Side-chain swaps in a minibinder against a KOW domain-containing protein

The surface covered by the binder combined a largely hydrophobic loop near the N-terminus, strands bearing aromatic, aliphatic and acidic side chains, and a short helix. It belonged to a KOW domain-containing protein from unclassified Euryarchaeota. All structures and effects described here were computed, and none was measured.

Target sequence: MTALADEIVSLTKGSRYRIESMETRERTKVTKGIFRGYATIGTDDAILVELDESHQELKGKLRLIPLHVVLAVDILEQVPGDAPKVEKHGTMYG

Starting binder sequence: SREEAVRAYYRRFEELVRAGDLRAAKEVYRFLSREYGVLFSREARIYMHTYRQFERAIREGDYERAEELRRRLQ

The predicted pose of the binder on its target:
Amino acid sequence: MTALADEIVSLTKGSRYRIESMETRERTKVTKGIFRGYATIGTDDAILVELDESHQELKGKLRLIPLHVVLAVDILEQVPGDAPKVEKHGTMYG
Amino acid sequence: SREEAVRAYYRRFEELVRAGDLRAAKEVYRFLSREYGVLFSREARIYMHTYRQFERAIREGDYERAEELRRRLQ
């Protein structure tokens, strides 16, 4: 298994992301919020996202998103000191 | 450095998968994800998910499902 590029992407706790994930074979779901870490649910590794105001009544709640259904991650806001470094870090999405 | 360590572990993960040592590959994968925040490629994330389901099927004695999952893992 070979990556398409030599760049390794990391998620940073406290940074804000927009995450597209599979909901069904035909439909995706968009999650916006703050990455709070990783969790395990049974056999599934998942990311924890604290929902922002775009999720209305769910604002401030945690959403668990299984890693295997994540399709894309957009960086919305980086916390200080976690900005991507051009020389040794880049963006690679699987 | 931190970046050098992450790259070294990432290469180790790839080597372990190629060698078929999926238990060890899982440990490196989870270490990089949890301790360094690495977001692996979708292919790798799906592959590790499938391996974790295989481990569960074995634990639960569901050997028909375990065999199906083993075939997907090659």

The 74-residue minibinder rested its first helix on target Ile8, and the loop between its second and third helices formed backbone hydrogen bonds with target Val9 and Leu11. Helix 2 faced target Tyr38, Thr40 and Asp45, while helix 3 covered the regions around target Thr43 and His68. Each mutant was made from, and compared with, the best design up to that point, termed the baseline. Residues belong to the binder unless marked as the target's.

1. A44P replaced a helix 3 alanine that had no persistent contact with the target. The swap was predicted to be strongly deleterious, and the mutant could not be placed reliably on the target. Proline lacks a backbone amide hydrogen and probably distorted the helix beside the contact residues Arg42 and Arg45.

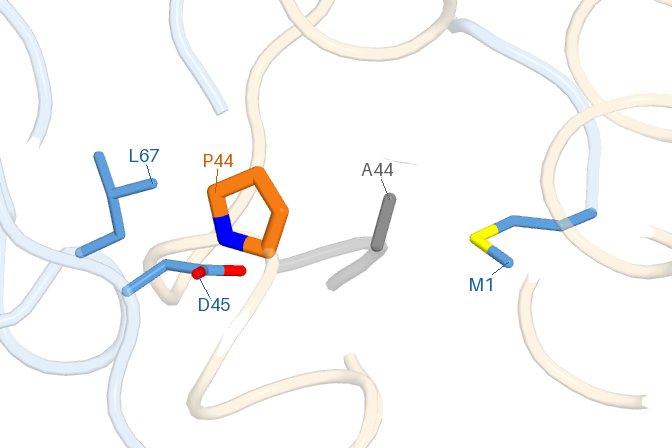
A44P overlaid on the baseline pose, with the old side chain in gray, the new one in orange, and target Met1, Asp45 and Leu67 in blue. The close-ups each come from a single predicted structure, whose polar contacts are dashed; some don't hold up in repeat predictions, and the text doesn't count them.

2. R42S and I46Q were combined in helix 3, where Arg42 lay against target Leu71 and Ile46 grazed target His68. The pair was predicted to be deleterious. Gln46 formed a hydrogen bond to the backbone of target His68, but Ser42 only brushed target Val70. The lost packing may have outweighed the new bond, although the swaps were not separated.

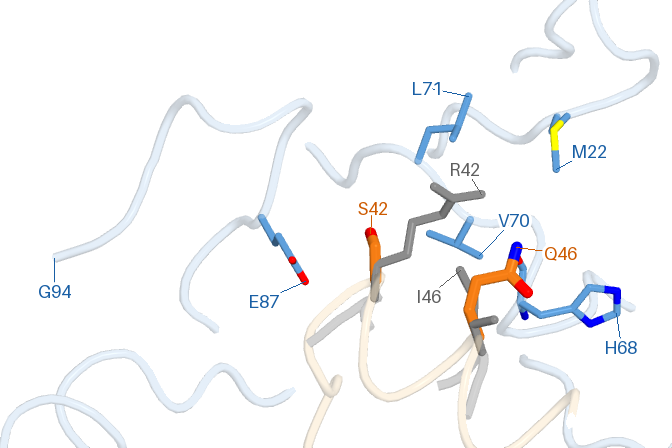
R42S and I46Q, with target Met22, His68, Val70 and Leu71.

3. Y47E exchanged a helix 3 tyrosine, which rested on target Met1, for glutamate. A strongly deleterious effect was predicted, with no well-defined binding mode. The aromatic ring may have provided packing, against the target or within the binder, that a charged side chain could not.

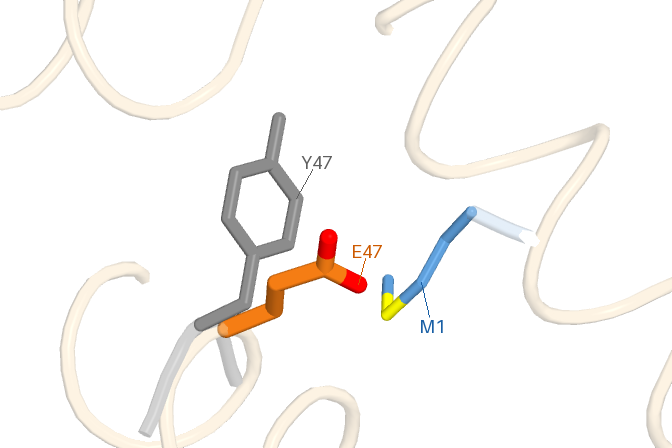
Y47E overlaid on the baseline pose, with target Met1.

4. I58L altered a helix 3 position that made no lasting target contact. This mutant was predicted to be neutral, and the baseline was kept. Leu58 also stayed clear of the target, and the two similarly sized hydrophobic residues presumably served equally well.

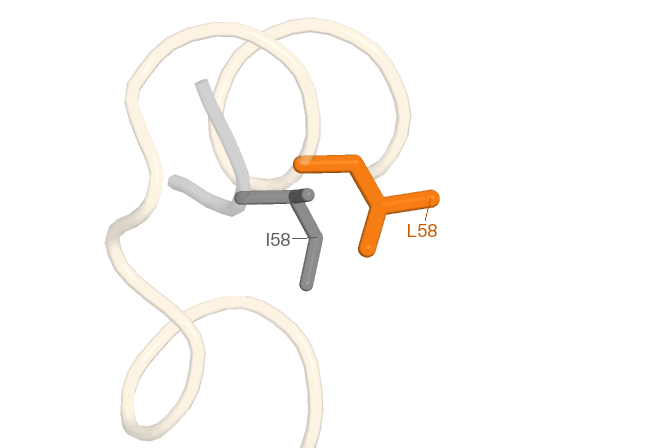
I58L, with no target residue near enough to be shown.

5. L39T and R56N were introduced together. Loop residue Leu39 packed against target Leu11 and Val73 and paired its backbone with target Val9, while Arg56 in helix 3 lay against target Thr43. The combination was predicted to be strongly deleterious and gave no dependable model of the complex. Threonine may have been too short and polar for the hydrophobic patch, though the loss of Arg56 could have contributed.

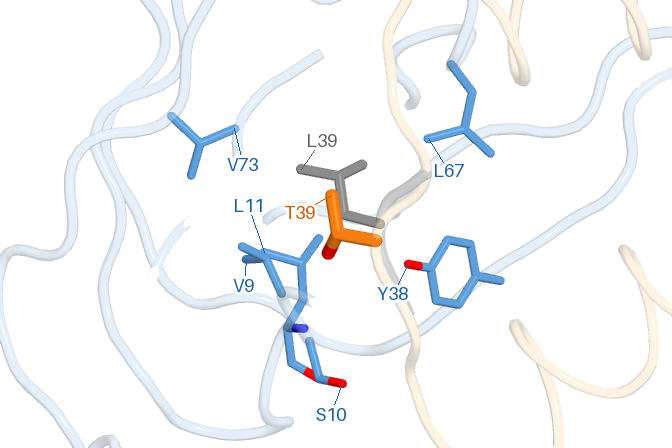
L39T overlaid on the baseline pose, with target Val9, Leu11, Tyr38 and Val73.

6. S33I replaced a helix 2 serine that sat against target Tyr38. The swap was predicted to be beneficial and entered the baseline. Ile33 kept that contact and also reached target Asp45. The larger, nonpolar side chain probably filled the space beside the tyrosine ring more completely.

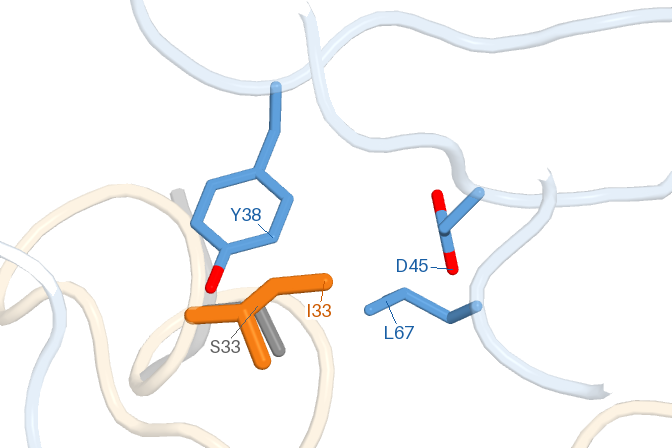
S33I, with target Tyr38, Asp45 and Leu67.

7. R30K and R45L changed two arginines. Arg30 in helix 2 made a hydrogen bond to target Thr40 and a salt bridge with target Asp45. Arg45 in helix 3 lay along target Leu67 and hydrogen-bonded to the backbone of target Leu67 and Val70. The double mutant was predicted to be strongly deleterious, and its position on the target was uncertain. A leucine side chain cannot donate hydrogen bonds, and lysine only partly mimics arginine, so either swap could have been responsible.

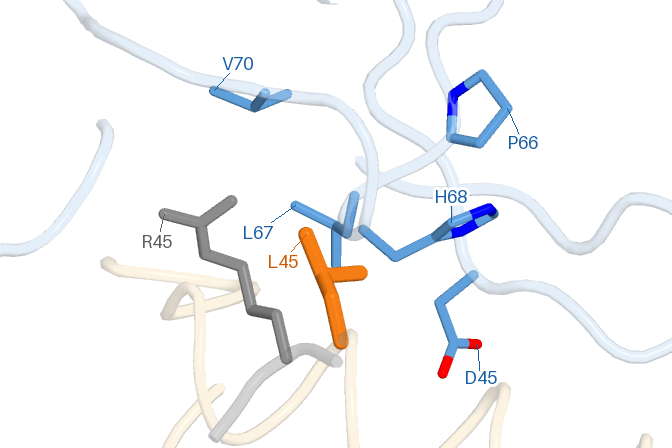
R45L overlaid on the baseline pose, with target Asp45, Leu67, His68 and Val70.

8. F31H placed histidine in helix 2, where Phe31 had no stable contact with the target. The predicted effect was neutral, and the swap was not retained. His31 made no such contact either, which suggested that a more polar ring was tolerated outside the interface.

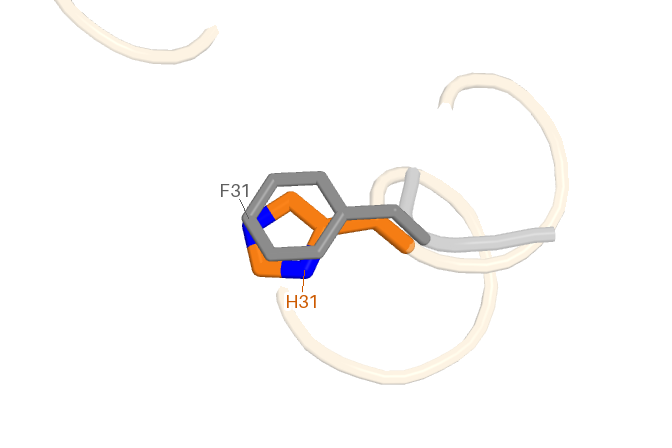
F31H, with no target residue within drawing range.

9. R11E reversed the charge of a helix 1 residue that did not consistently touch the target. It was predicted to be neutral, leaving the baseline unchanged. Glu11 found no regular partner on the target, so charge at this position appeared to matter little.

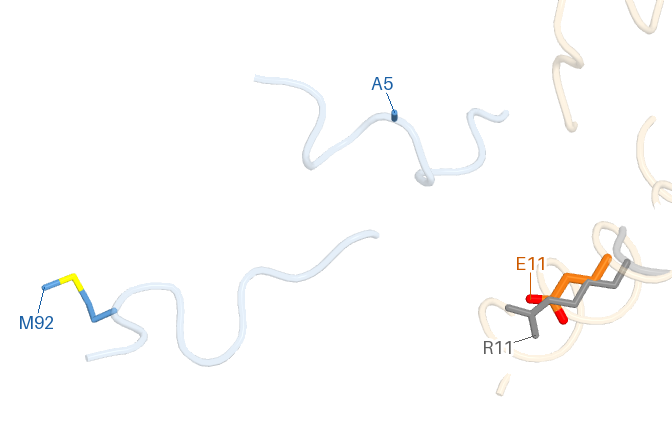
R11E, with target Ala5 and Met92.

10. E14V replaced a helix 1 glutamate in marginal contact with target Ala3. The mutant was predicted to be neutral and was set aside. Val14 did settle against target Leu4, but extra hydrophobic contact so near the end of the target chain apparently added little.

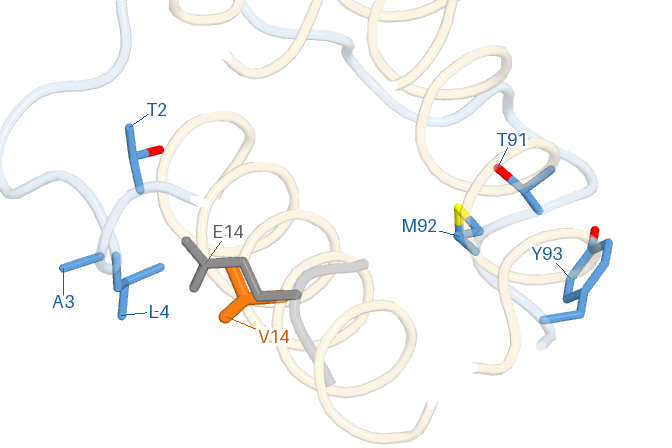
E14V, with target Thr2, Ala3, Leu4 and Met92.

11. G37N added a side chain to the loop glycine whose backbone was hydrogen-bonded to that of target Leu11. A beneficial effect was predicted, and this mutant became the baseline. Asn37 preserved the bond and packed against target Phe35, while Arg7 regained contact with target Ile8. Asparagine readily adopts backbone conformations otherwise typical of glycine, so it may have extended the interface without straining the loop.

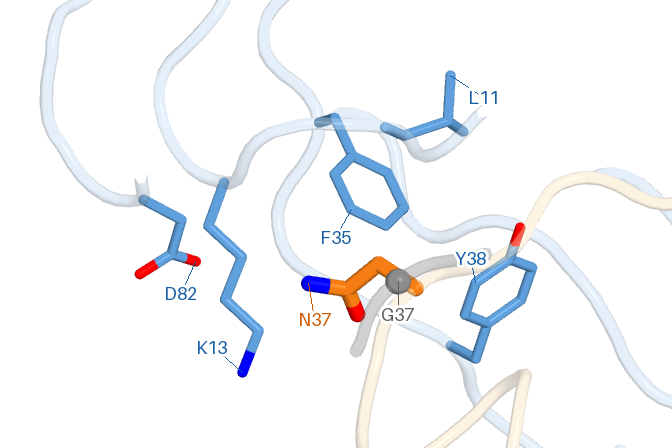
G37N, with target Leu11, Lys13, Phe35 and Tyr38.

12. L39S shortened the loop leucine that lay against target Leu11 and Val73 and paired with the backbone of target Val9. This single swap was predicted to be strongly deleterious, and no convincing bound arrangement emerged. In line with mutant 5, the loop seemed to need a bulky hydrophobic anchor here, even though serine could in principle make the same backbone bond.

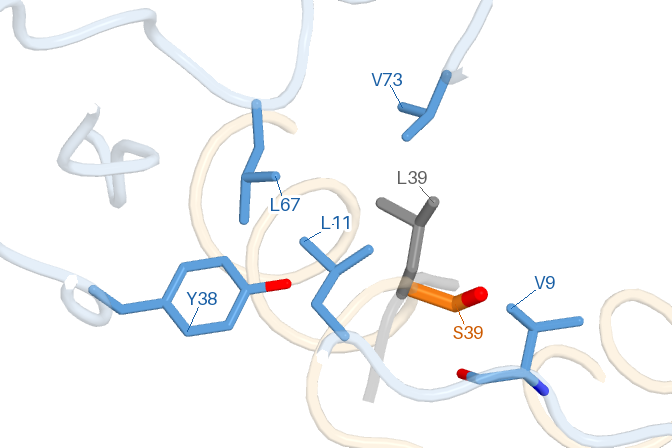
L39S overlaid on the baseline pose, with target Val9, Leu11, Leu67 and Val73.

13. R7S trimmed a helix 1 arginine that leaned on target Ile8. The change was predicted to be neutral and was not carried forward. Ser7 barely reached that isoleucine, but Val6, Tyr10 and Val38 also surrounded it and probably made the arginine dispensable.

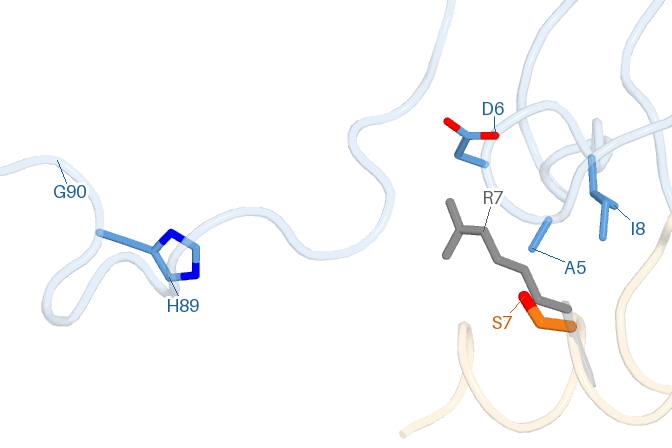
R7S, with target Ala5, Asp6 and Ile8.

14. R45H replaced the helix 3 arginine that packed along target Leu67 and bonded to the backbone of target Leu67 and Val70. The predicted effect was strongly deleterious. His45 retained the packing but lost the hydrogen bonds. Elsewhere, Arg2 gained a salt bridge with target Asp82 and Asn37 packed against target Leu11, without offsetting the loss. Histidine was probably too short to reach the backbone carbonyls that arginine had engaged.

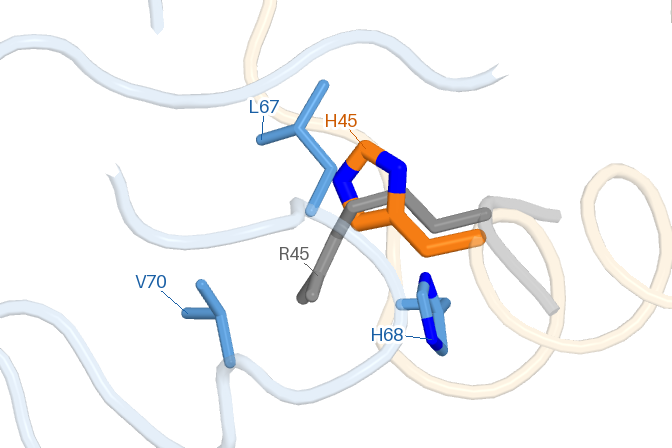
R45H, with target Leu67, His68 and Val70.

15. E14M was paired with N37V. Glu14 had no persistent target contact in this baseline, whereas Asn37 touched target Phe35 and shared a backbone hydrogen bond with target Leu11. Together the swaps were predicted to be strongly deleterious, and the complex could not be modelled with confidence. Neither was tested alone, but N37V was the likelier cause, since position 14 had tolerated change and β-branched valine fits poorly in turns that favor glycine or asparagine.

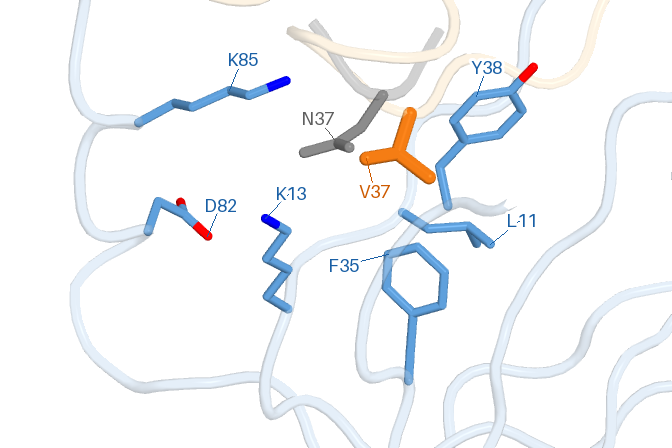
N37V, with target Leu11, Lys13, Phe35 and Tyr38.

16. E14D shortened Glu14, still without a regular target partner, while keeping its charge. The outcome was predicted to be neutral, so glutamate remained. Asp14 skimmed target Leu4, and Arg56 resumed packing against target Thr43. As in mutant 10, position 14 appeared to be peripheral.

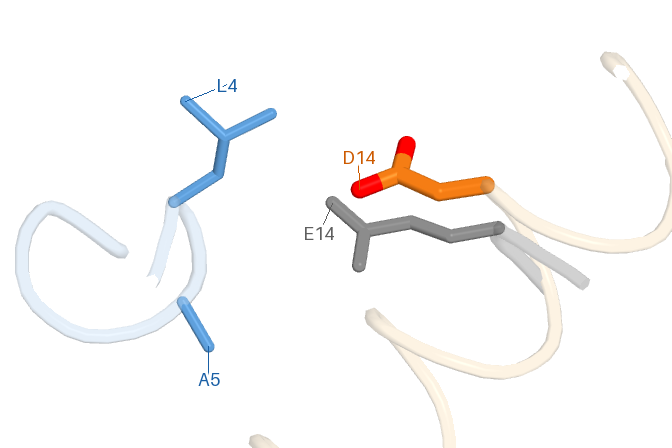
E14D, with target Leu4 and Ala5.

17. R42V substituted valine for the helix 3 arginine that rested on target Leu71. It was predicted to be strongly deleterious, and the binder had no reliable placement. Like serine in mutant 2, valine probably lacked the reach of arginine's long aliphatic stem, and its β-branching may also have destabilized the helix.

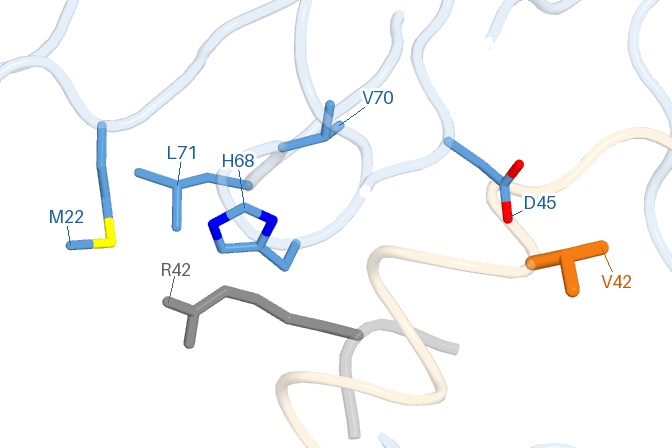
R42V overlaid on the baseline pose, with target Met22, His68, Val70 and Leu71.

18. K26Y and R34N were both made in helix 2, where Lys26 had no lasting target contact and Arg34 only grazed target Thr40. The pair was predicted to be beneficial, and both swaps joined the baseline. Tyr26 packed against target Asp45 and hydrogen-bonded to it, Asn34 lightly touched target Tyr38, and Arg56 gained packing against target Thr43. A tyrosine hydroxyl suits a carboxylate partner, making Tyr26 a plausible source of the gain, but no mutant isolated it.

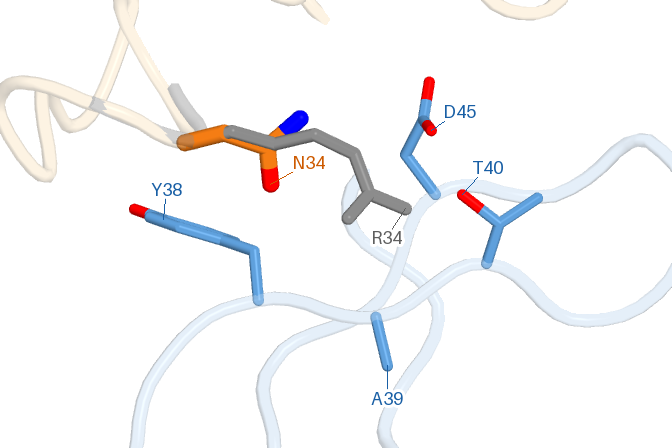
R34N, with target Tyr38, Ala39, Thr40 and Asp45.

19. V38F enlarged the loop valine that contacted target Ile8 and hydrogen-bonded through its backbone to target Tyr38. The swap was predicted to be deleterious and was not kept. Phe38 maintained those interactions, both it and Leu39 gained packing against target Val9, and Asn37 packed against target Leu11. However, Tyr10 lost its contact with target Ile8, suggesting that the larger ring crowded helix 1.

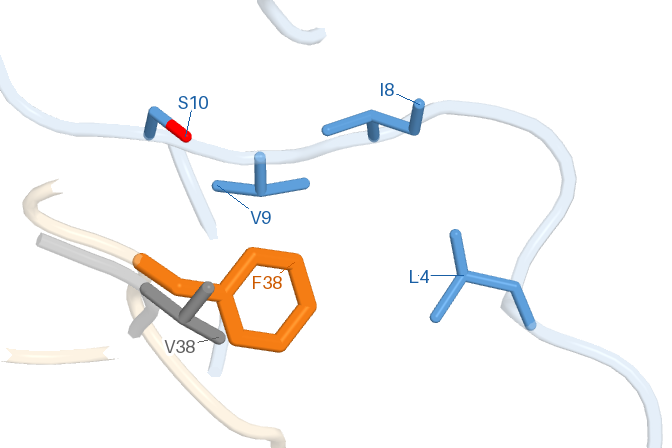
V38F, with target Leu4, Ile8, Val9 and Ser10.

The best design overall was mutant 18, which carried K26Y, S33I, R34N and G37N. It was predicted to be far better than the starting binder, and its interface was modelled with confidence.

Final binder sequence: SREEAVRAYYRRFEELVRAGDLRAAYEVYRFLINEYNVLFSREARIYMHTYRQFERAIREGDYERAEELRRRLQ

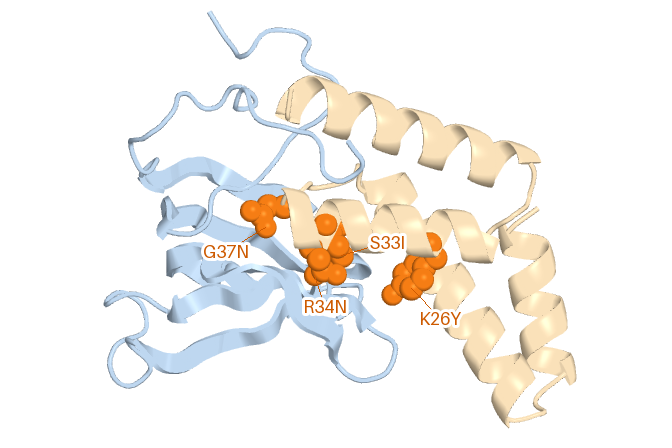
The final complex, with the target in pale blue, the binder in pale orange and the side chains that differ from the start as orange spheres.

Taken together, the predictions favored a binder whose loop paired its backbone with target Val9 and Leu11. Within that loop they favored hydrophobic leucine at position 39 against target Leu11 and Val73, compact valine at 38 against target Ile8, and asparagine at 37 beside target Phe35. In helix 3 they favored long side chains, with Arg42 reaching target Leu71 and Arg45 donating hydrogen bonds to the backbone of target Leu67 and Val70. In helix 2 they favored nonpolar Ile33 against target Tyr38, together with the Tyr26 and Asn34 pair, in which the tyrosine joined Arg30 at target Asp45.

Positions 7, 11, 14, 31 and 58 tolerated the single swaps tried but offered no predicted gain. The predictions argued against small polar residues at 39, shorter side chains at 42 or 45, a bulky ring at 38, proline at 44, glutamate in place of Tyr47 and, less certainly, valine at 37.